# Reading a nanobody interface, one mutation at a time

The target is the glycerol uptake operon antiterminator regulatory protein from Bacillales, possibly one domain of it.

Target sequence: MNDVMTRQHFFKGLAKHKRIASIKDPRHIEIALKHRNELSGVFLLMGHIGVAKGYVNVFREHGLPVFMHLEKIGGLSTDHYGLDYLAKSIRPVGIISTKTSVIKTAKKMGLLTVQRFFLVDSEGLENIAKSLSQAEPDIIELMPARIPDVIRRVKGFTEVPIITGGLLYEHSHAQECLDQGATAISASCPDLWRRKII

Starting design, a nanobody, with residues numbered straight along the chain as in the target: QVQLQESGGGLVQPGGSLRLSCSASGSLSSFELVGWYRQALGKQRELVANIYRLGITVYIDSVKGRFTISRDNAKNMVYLQMNSLKPEDTAVYFCNAQRLESWSSGDGYDYWGQGTQVTVSS

A model of the two together, with the target as the first chain:
Amino acid sequence: MNDVMTRQHFFKGLAKHKRIASIKDPRHIEIALKHRNELSGVFLLMGHIGVAKGYVNVFREHGLPVFMHLEKIGGLSTDHYGLDYLAKSIRPVGIISTKTSVIKTAKKMGLLTVQRFFLVDSEGLENIAKSLSQAEPDIIELMPARIPDVIRRVKGFTEVPIITGGLLYEHSHAQECLDQGATAISASCPDLWRRKII
Amino acid sequence: QVQLQESGGGLVQPGGSLRLSCSASGSLSSFELVGWYRQALGKQRELVANIYRLGITVYIDSVKGRFTISRDNAKNMVYLQMNSLKPEDTAVYFCNAQRLESWSSGDGYDYWGQGTQVTVSS
Repeated sequence: MNDVMTRQHFFKGLAKHKRIASIKDPRHIEIALKHRNELSGVFLLMGHIGVAKGYVNVFREHGLPVFMHLEKIGGLSTDHYGLDYLAKSIRPVGIISTKTSVIKTAKKMGLLTVQRFFLVDSEGLENIAKSLSQAEPDIIELMPARIPDVIRRVKGFTEVPIITGGLLYEHSHAQECLDQGATAISASCPDLWRRKII
Repeated sequence: QVQLQESGGGLVQPGGSLRLSCSASGSLSSFELVGWYRQALGKQRELVANIYRLGITVYIDSVKGRFTISRDNAKNMVYLQMNSLKPEDTAVYFCNAQRLESWSSGDGYDYWGQGTQVTVSS
């Protein structure tokens, strides 16, 4: 599904731009495209099975790698049949999921994988370590981004690249996450889809 | 405030074509997203096609390749060219315009026309 060239291209852009646009509203698609040269890619977090291919095609045609959050797409099954349809028909670069089983199946289908973790308590770090040994995602997404020292702690036990997001509205907070070792941030706030010039 | 008025609906045979028009009473150039939705009897309103300010288009899979959306911001018009019509395309078609209130919140305004009937029947 994804070859070595596609994987290398995505991670090169991720390291360069350090910025993912999280799309929760179709009205934000054009804004994300206007900033495409400052973005590493797109997380598609809305839509349904009847229109998802249209959204992915728009981003692909403009050179933005797209990851789809399976649990956020209406009418799309999260089993191997739903993933097969996604991989063959919709053809995003990869997927986002909180579920270890979905990550494992998507990897077998050659999709890049982002495993999302919500940090709700101190046991959260142990759960991340356990899940990583089982699923081996290509990328970790840590939520919310407002506890950036957790990024450094997770880097202490894995080499998997880290993206962080959630409750990010300020460039200074995004920079703090990068300083703690995140490869990139993800944000639904369009102001963060561009570099701060000043 | 913007008012939207659809026209061009009617009765057509399967395989036929219709062109819907939507006239806006104000500037369409201020809207990020303009489009067409449809509602068949007893069903929920569904997206048909959207067109963005810069001309990017999105279609649902069932109409892709048969329908073409366009907008003319200078004339404040939105069009839907419907070719190869099928009985399942029978519905009331609504023009829609959407504007964001704020970049950071995603809040905004939706404006709707009153709809025009399209009936595909032999």

Both the structures and the binding outcomes here are computed, by scoring interfaces that a model generated, and none is measured.

## Step 1: tyrosine in place of Leu100

Leu100 sits in the binder's CDR3, where it packs against Arg27 and His28 of the target. What happens if this greasy, medium-sized side chain becomes a larger aromatic one with a hydroxyl group?

Prediction: the mutation ranks worse than the starting design, which stays the best design so far. Tyr100 still packs on the target's His28 and reaches Ile31, but it no longer packs on Arg27. One contact is traded for another, so the contacts alone don't settle the matter; the extra bulk of the ring may be harder to accommodate.

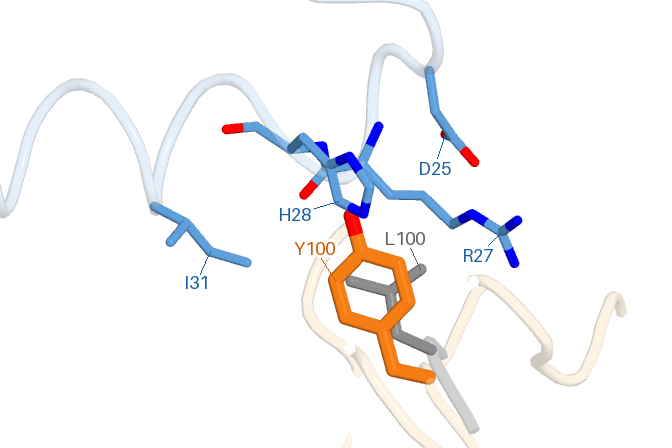
Close-up of tyrosine in place of Leu100, with the old side chain gray, the new one orange, and the target's Asp25, Arg27, His28 and Ile31 blue. These views use one predicted model apiece and draw its polar contacts as dashes; the description keeps to bonds found in a majority of the models.

## Step 2: arginine in place of Asp110

Asp110, also in CDR3, forms a salt bridge with the target's Arg27. What does reversing the binder's charge do here?

Prediction: the mutation is expected to hurt, and by a large margin, so Asp110 stays. The model no longer settles on a trustworthy placement, which leaves no new contacts to read. The likely reason is charge: arginine would face arginine, replacing attraction with repulsion.

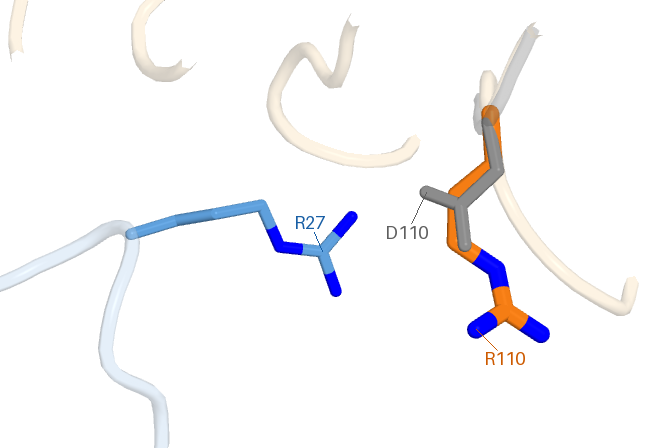
Close-up of arginine in place of Asp110, laid onto the earlier design's pose, with the target's Arg27 drawn.

## Step 3: tyrosine in place of Arg53

Arg53 lies in CDR2 and only just reaches the target's Glu30. With so light a contact, does it matter if the positive charge gives way to a neutral aromatic ring?

Prediction: the modelled interaction gets much weaker, and Arg53 is kept. No reliable pose emerges for Tyr53, so its contacts can't be described. One plausible reading is that a positive charge near the acidic Glu30 is worth more than the slight contact suggests.

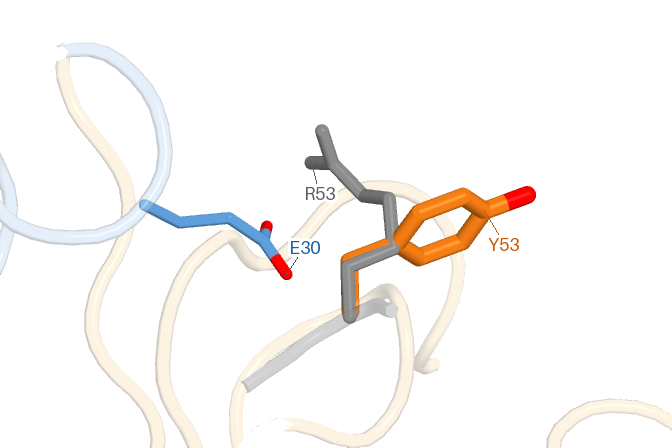
Close-up of tyrosine in place of Arg53, with the target's Glu30 drawn.

## Step 4: glutamine in place of Leu100

Back to Leu100, which packs on the target's Arg27 and His28. Glutamine is close to leucine in size, but polar. Is greasiness essential at this position?

Prediction: the variant scores level with the best design so far, which is left unchanged. Gln100 keeps its packing on the target's His28 and gives up Arg27, while the binder's Trp103 now packs on His28 too. Since tyrosine also gave up Arg27 and ranked worse, that loss can't be the whole story. Size may matter more than polarity here.

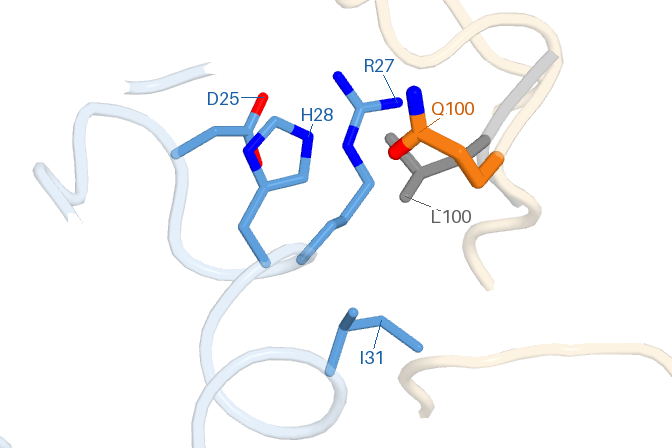
Close-up of glutamine in place of Leu100, with the target's Asp25, Arg27, His28 and Ile31 drawn.

## Step 5: isoleucine in place of Leu28

Leu28 is in CDR1 and makes no lasting contact with the target. What should we expect when it is exchanged for a greasy residue of the same size and a different branching?

Prediction: no real change, and Leu28 remains in the best design so far. Ile28 makes no steady contact either. A conservative swap away from the target probably has little to act on.

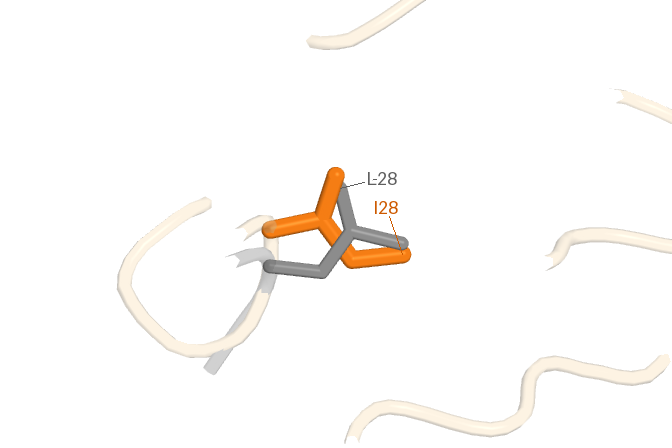
Close-up of isoleucine in place of Leu28, where no target residue is close enough to be drawn.

## Step 6: aspartate in place of Gln98, with methionine in place of Ser104

Two CDR3 mutations arrive together. Gln98 packs on the target's Arg27, and Ser104 grazes its Cys189. Aspartate would bring a negative charge towards Arg27, and methionine would add a longer, greasy chain. Does the pair pay off?

Prediction: the pair ranks far worse, and neither mutation is carried forward. The model gives no dependable placement for either new residue. An acid near an arginine looks reasonable on paper, so the contacts don't explain the fall, and nothing here shows which mutation is responsible.

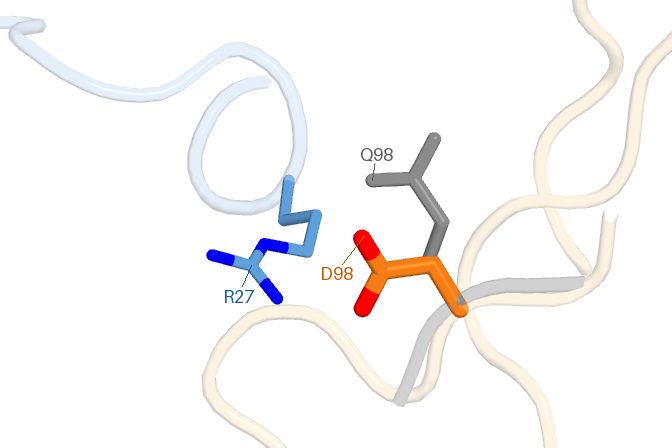
Close-up of aspartate in place of Gln98, laid onto the earlier design's pose, with the target's Arg27 drawn.

## Step 7: phenylalanine in place of Tyr52

Tyr52 is a busy CDR2 residue. Its side chain hydrogen-bonds to the backbone of the target's Pro26, and it packs on Pro26, Ile29 and Glu30. Phenylalanine keeps the ring and drops the hydroxyl. How much rests on that one group?

Prediction: the mutation scores far below the best design so far, so Tyr52 stays. With no confident placement, there are no contacts to compare. Phenylalanine cannot make the side-chain hydrogen bond, but one variant can't show whether that is the cause.

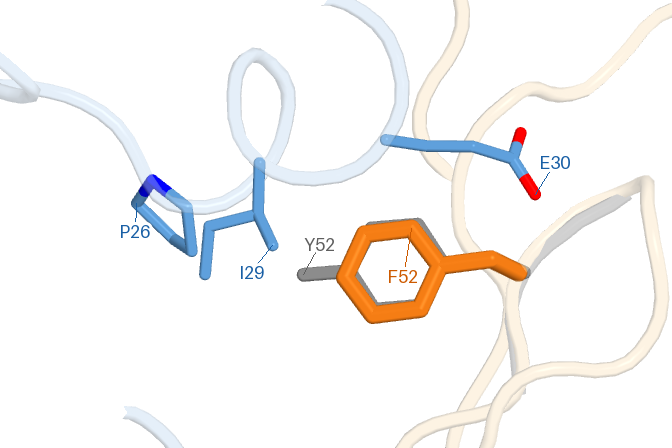
Close-up of phenylalanine in place of Tyr52, with the target's Pro26, Ile29 and Glu30 drawn.

## Step 8: phenylalanine in place of Val58

The binder's Val58, in CDR2, packs on Gly54 and Tyr55 of the target. Would a much larger greasy side chain cover more surface, or ask for too much room?

Prediction: a large loss. The best design so far keeps Val58, and the model finds no convincing position for Phe58. The chemistry is still greasy, so size is the likelier problem: the space beside Gly54 and Tyr55 seems to suit a small side chain.

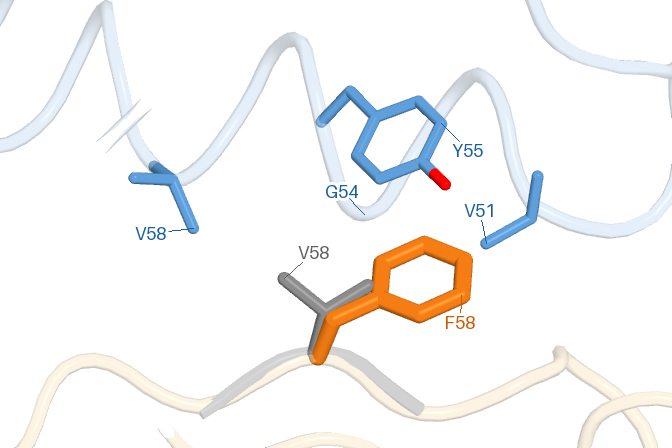
Close-up of phenylalanine in place of the binder's Val58, laid onto the earlier design's pose, with the target's Val51, Gly54, Tyr55 and Val58 drawn.

## Step 9: isoleucine in place of Leu54

Leu54, in CDR2, packs on the target's Glu30, and its backbone hydrogen-bonds to the same residue. Isoleucine has the same atoms in a different arrangement. Can the interface tell them apart?

Prediction: it can, since isoleucine is expected to hurt badly, and Leu54 is retained. The pose for Ile54 is too uncertain to yield contacts. With size and greasiness matched, the side chain's shape is the natural suspect.

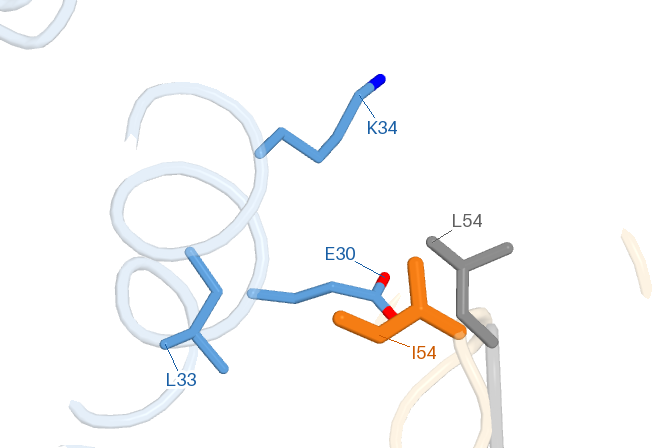
Close-up of isoleucine in place of the binder's Leu54, laid onto the earlier design's pose, with the target's Glu30, Leu33 and Lys34 drawn.

## Step 10: methionine in place of Tyr52

Tyr52 returns, with its side-chain hydrogen bond to the backbone of Pro26 and its packing on Pro26, Ile29 and Glu30. Methionine has neither ring nor hydroxyl, only a flexible, greasy chain. What becomes of the interface?

Prediction: the modelled interaction gets stronger, and Met52 enters the best design so far. It packs on the target's Ile29 and Glu30, without the hydrogen bond or the contact with Pro26. Phenylalanine lacked that bond too, so its loss alone cannot explain the earlier failure. A flexible chain may simply suit this spot better than a rigid ring.

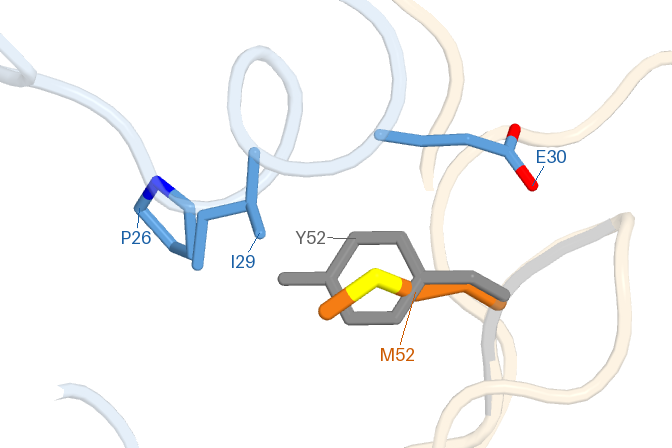
Close-up of methionine in place of Tyr52, with the target's Pro26, Ile29 and Glu30 drawn.

## Step 11: aspartate in place of Glu32

Glu32, in CDR1, packs on the target's Arg27. Aspartate has the same charge on a shorter side chain. Is the shorter reach enough?

Prediction: the two rank about equally, and Glu32 stays. Asp32 still packs on Arg27, while the binder's Trp103 exchanges a contact with Ile31 for one with Cys189. The preserved negative charge beside Arg27 probably accounts for the tolerance.

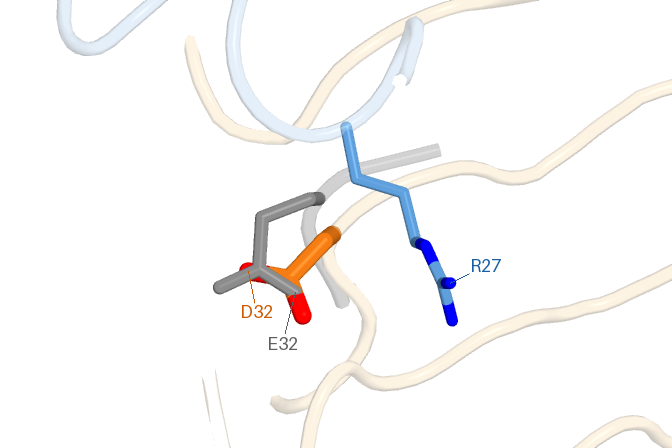
Close-up of aspartate in place of Glu32, with the target's Arg27 drawn.

## Step 12: arginine in place of Gly106

Gly106, in CDR3, has no side chain to offer, but its backbone hydrogen-bonds to the target's Arg27. Arginine adds a long, positively charged chain in a neighbourhood that already holds positive charge. Help or hindrance?

Prediction: the mutation ranks better, and Arg106 joins Met52 in the best design so far. The backbone bond to Arg27 survives, and the neighbouring Ser105 gains a backbone hydrogen bond to the target's His28. Arg106 does sit near Lys24, a like charge that should count against it; the added bond may help to outweigh that.

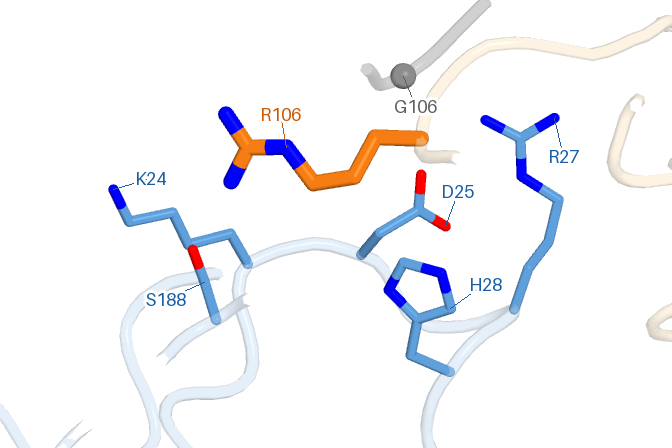
Close-up of arginine in place of Gly106, with the target's Lys24, Asp25, Arg27, His28 and Ser188 drawn.

## Step 13: phenylalanine in place of Glu32

Glu32 packs on the target's Arg27, and aspartate has already been tried there. What if the charge goes altogether, replaced by a greasy ring?

Prediction: the variant falls far below the best design so far, which keeps Glu32. No trustworthy pose is found for Phe32. Aspartate kept the charge and held level, so the missing negative charge near Arg27 is a reasonable explanation.

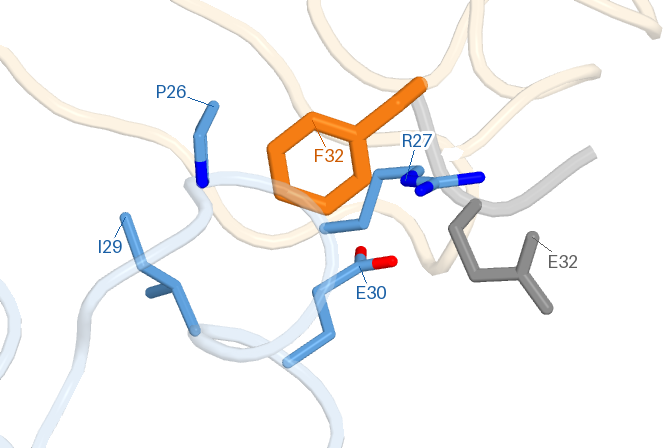
Close-up of phenylalanine in place of Glu32, with the target's Pro26, Arg27, Ile29 and Glu30 drawn.

## Step 14: serine in place of Ile56, with arginine in place of Gly108

Ile56, in CDR2, packs on the target's Val58 and His62. Gly108, in CDR3, makes only a marginal contact with Arg27. One mutation shrinks a greasy side chain and makes it polar; the other adds a long, charged one. How does the pair fare?

Prediction: much worse, and both mutations are dropped. Ser56 only skims the target's Leu33 and His62, and Arg108 finds no steady partner. Elsewhere, Trp103 loses its packing on Ile31 and Pro190, and Ser105 loses its backbone bond to His28. Serine's small, polar side chain is a poor substitute for greasy packing, but the two mutations' shares can't be separated.

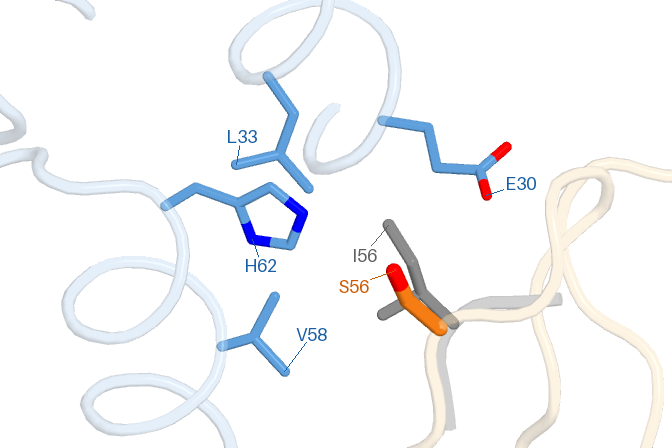
Close-up of serine in place of Ile56, with the target's Glu30, Leu33, Val58 and His62 drawn.

## Step 15: tyrosine in place of Glu32

Once more to Glu32 and its packing on the target's Arg27. Tyrosine is aromatic like phenylalanine, but carries a polar hydroxyl. Does that rescue the position?

Prediction: it does not. The mutation is expected to hurt severely, Glu32 remains, and Tyr32 has no dependable placement. Like phenylalanine, tyrosine lacks the negative charge that both glutamate and aspartate supply next to Arg27, which again is the likely reason.

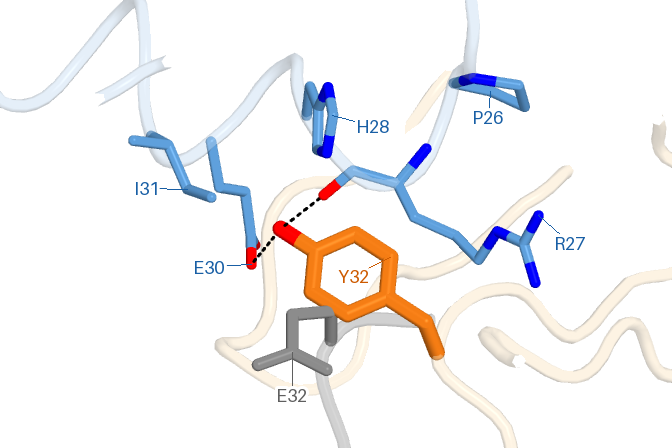
Close-up of tyrosine in place of Glu32, with the target's Pro26, Arg27, His28, Glu30 and Ile31 drawn.

## Step 16: lysine in place of Arg53, with glutamate in place of Trp103

In the best design so far, the backbone of Arg53 hydrogen-bonds to the target's Glu30, and Trp103 packs on Ile31, Pro190, Asp191 and Arg194. Lysine keeps the positive charge; glutamate swaps a large aromatic ring for a smaller, acidic chain. What does the pair do?

Prediction: the pair scores above the best design so far, and both mutations are adopted. Lys53 keeps the backbone bond to Glu30, while Glu103 packs only on Ile31. Arg99 also loses a backbone bond to Arg27, and Leu100 its packing on His28. Fewer contacts with a better rank is a result the contacts don't explain, and the credit can't be divided.

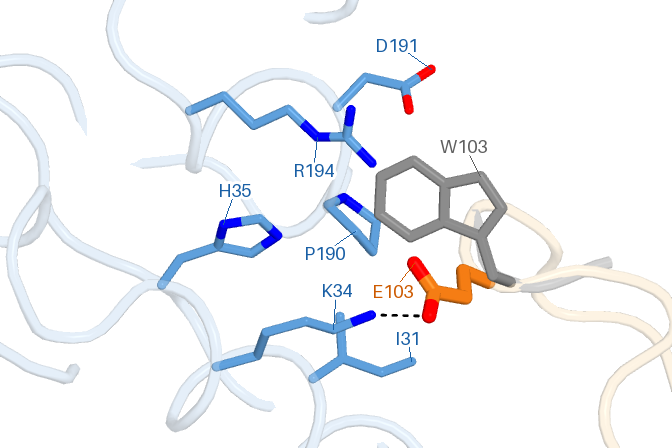
Close-up of glutamate in place of Trp103, with the target's Ile31, Lys34, His35, Pro190, Asp191 and Arg194 drawn.

## The best design overall

The best design overall carries Met52, Lys53, Glu103 and Arg106, and is predicted to rank far better than the starting design, with a confidently modelled interface.

Final design: QVQLQESGGGLVQPGGSLRLSCSASGSLSSFELVGWYRQALGKQRELVANIMKLGITVYIDSVKGRFTISRDNAKNMVYLQMNSLKPEDTAVYFCNAQRLESESSRDGYDYWGQGTQVTVSS

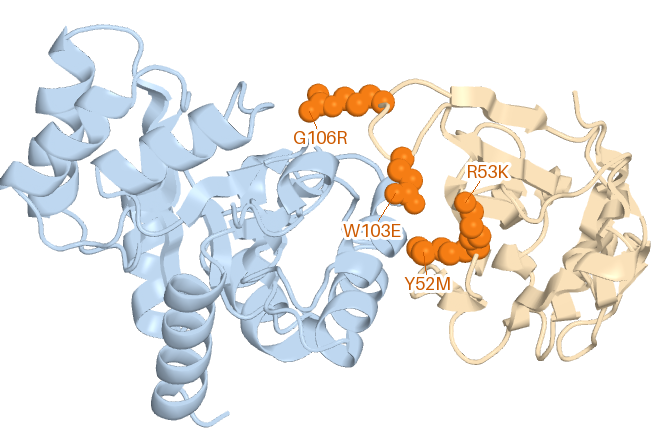
The whole final complex, target pale blue and binder pale orange, with the side chains that differ from the start shown as orange spheres.

## What this target wants from a binder

The predictions favor a CDR2 that lies against the target's Glu30 and the greasy surface around it. Position 52 favors flexible methionine over either aromatic ring tried. Position 53 seems to want a positive charge: tyrosine fails, and lysine is accepted, though only alongside another mutation. Leucine is preferred to isoleucine at 54, and small valine to phenylalanine at 58. Ile56 packs well against the target's Val58 and His62, but the case against serine there is clouded by its partner mutation.

Around the target's Arg27, the predictions favor negative charge. Position 32 accepts glutamate or aspartate and rejects both aromatic residues, and arginine at 110 is strongly disfavored. Acid is no universal remedy, however, since aspartate at 98 appeared in a failed pair.

In the rest of CDR3, position 100 tolerates leucine or glutamine better than tyrosine, and arginine at 106 is favored despite nearby Lys24; in the final model it also hydrogen-bonds to the target's Ser188. Glutamate at 103 is acceptable in combination, with its own effect unknown.

What to avoid, on these predictions, is extra bulk at 58, lost or reversed charge beside Arg27, and the assumption that more contacts always mean a better rank.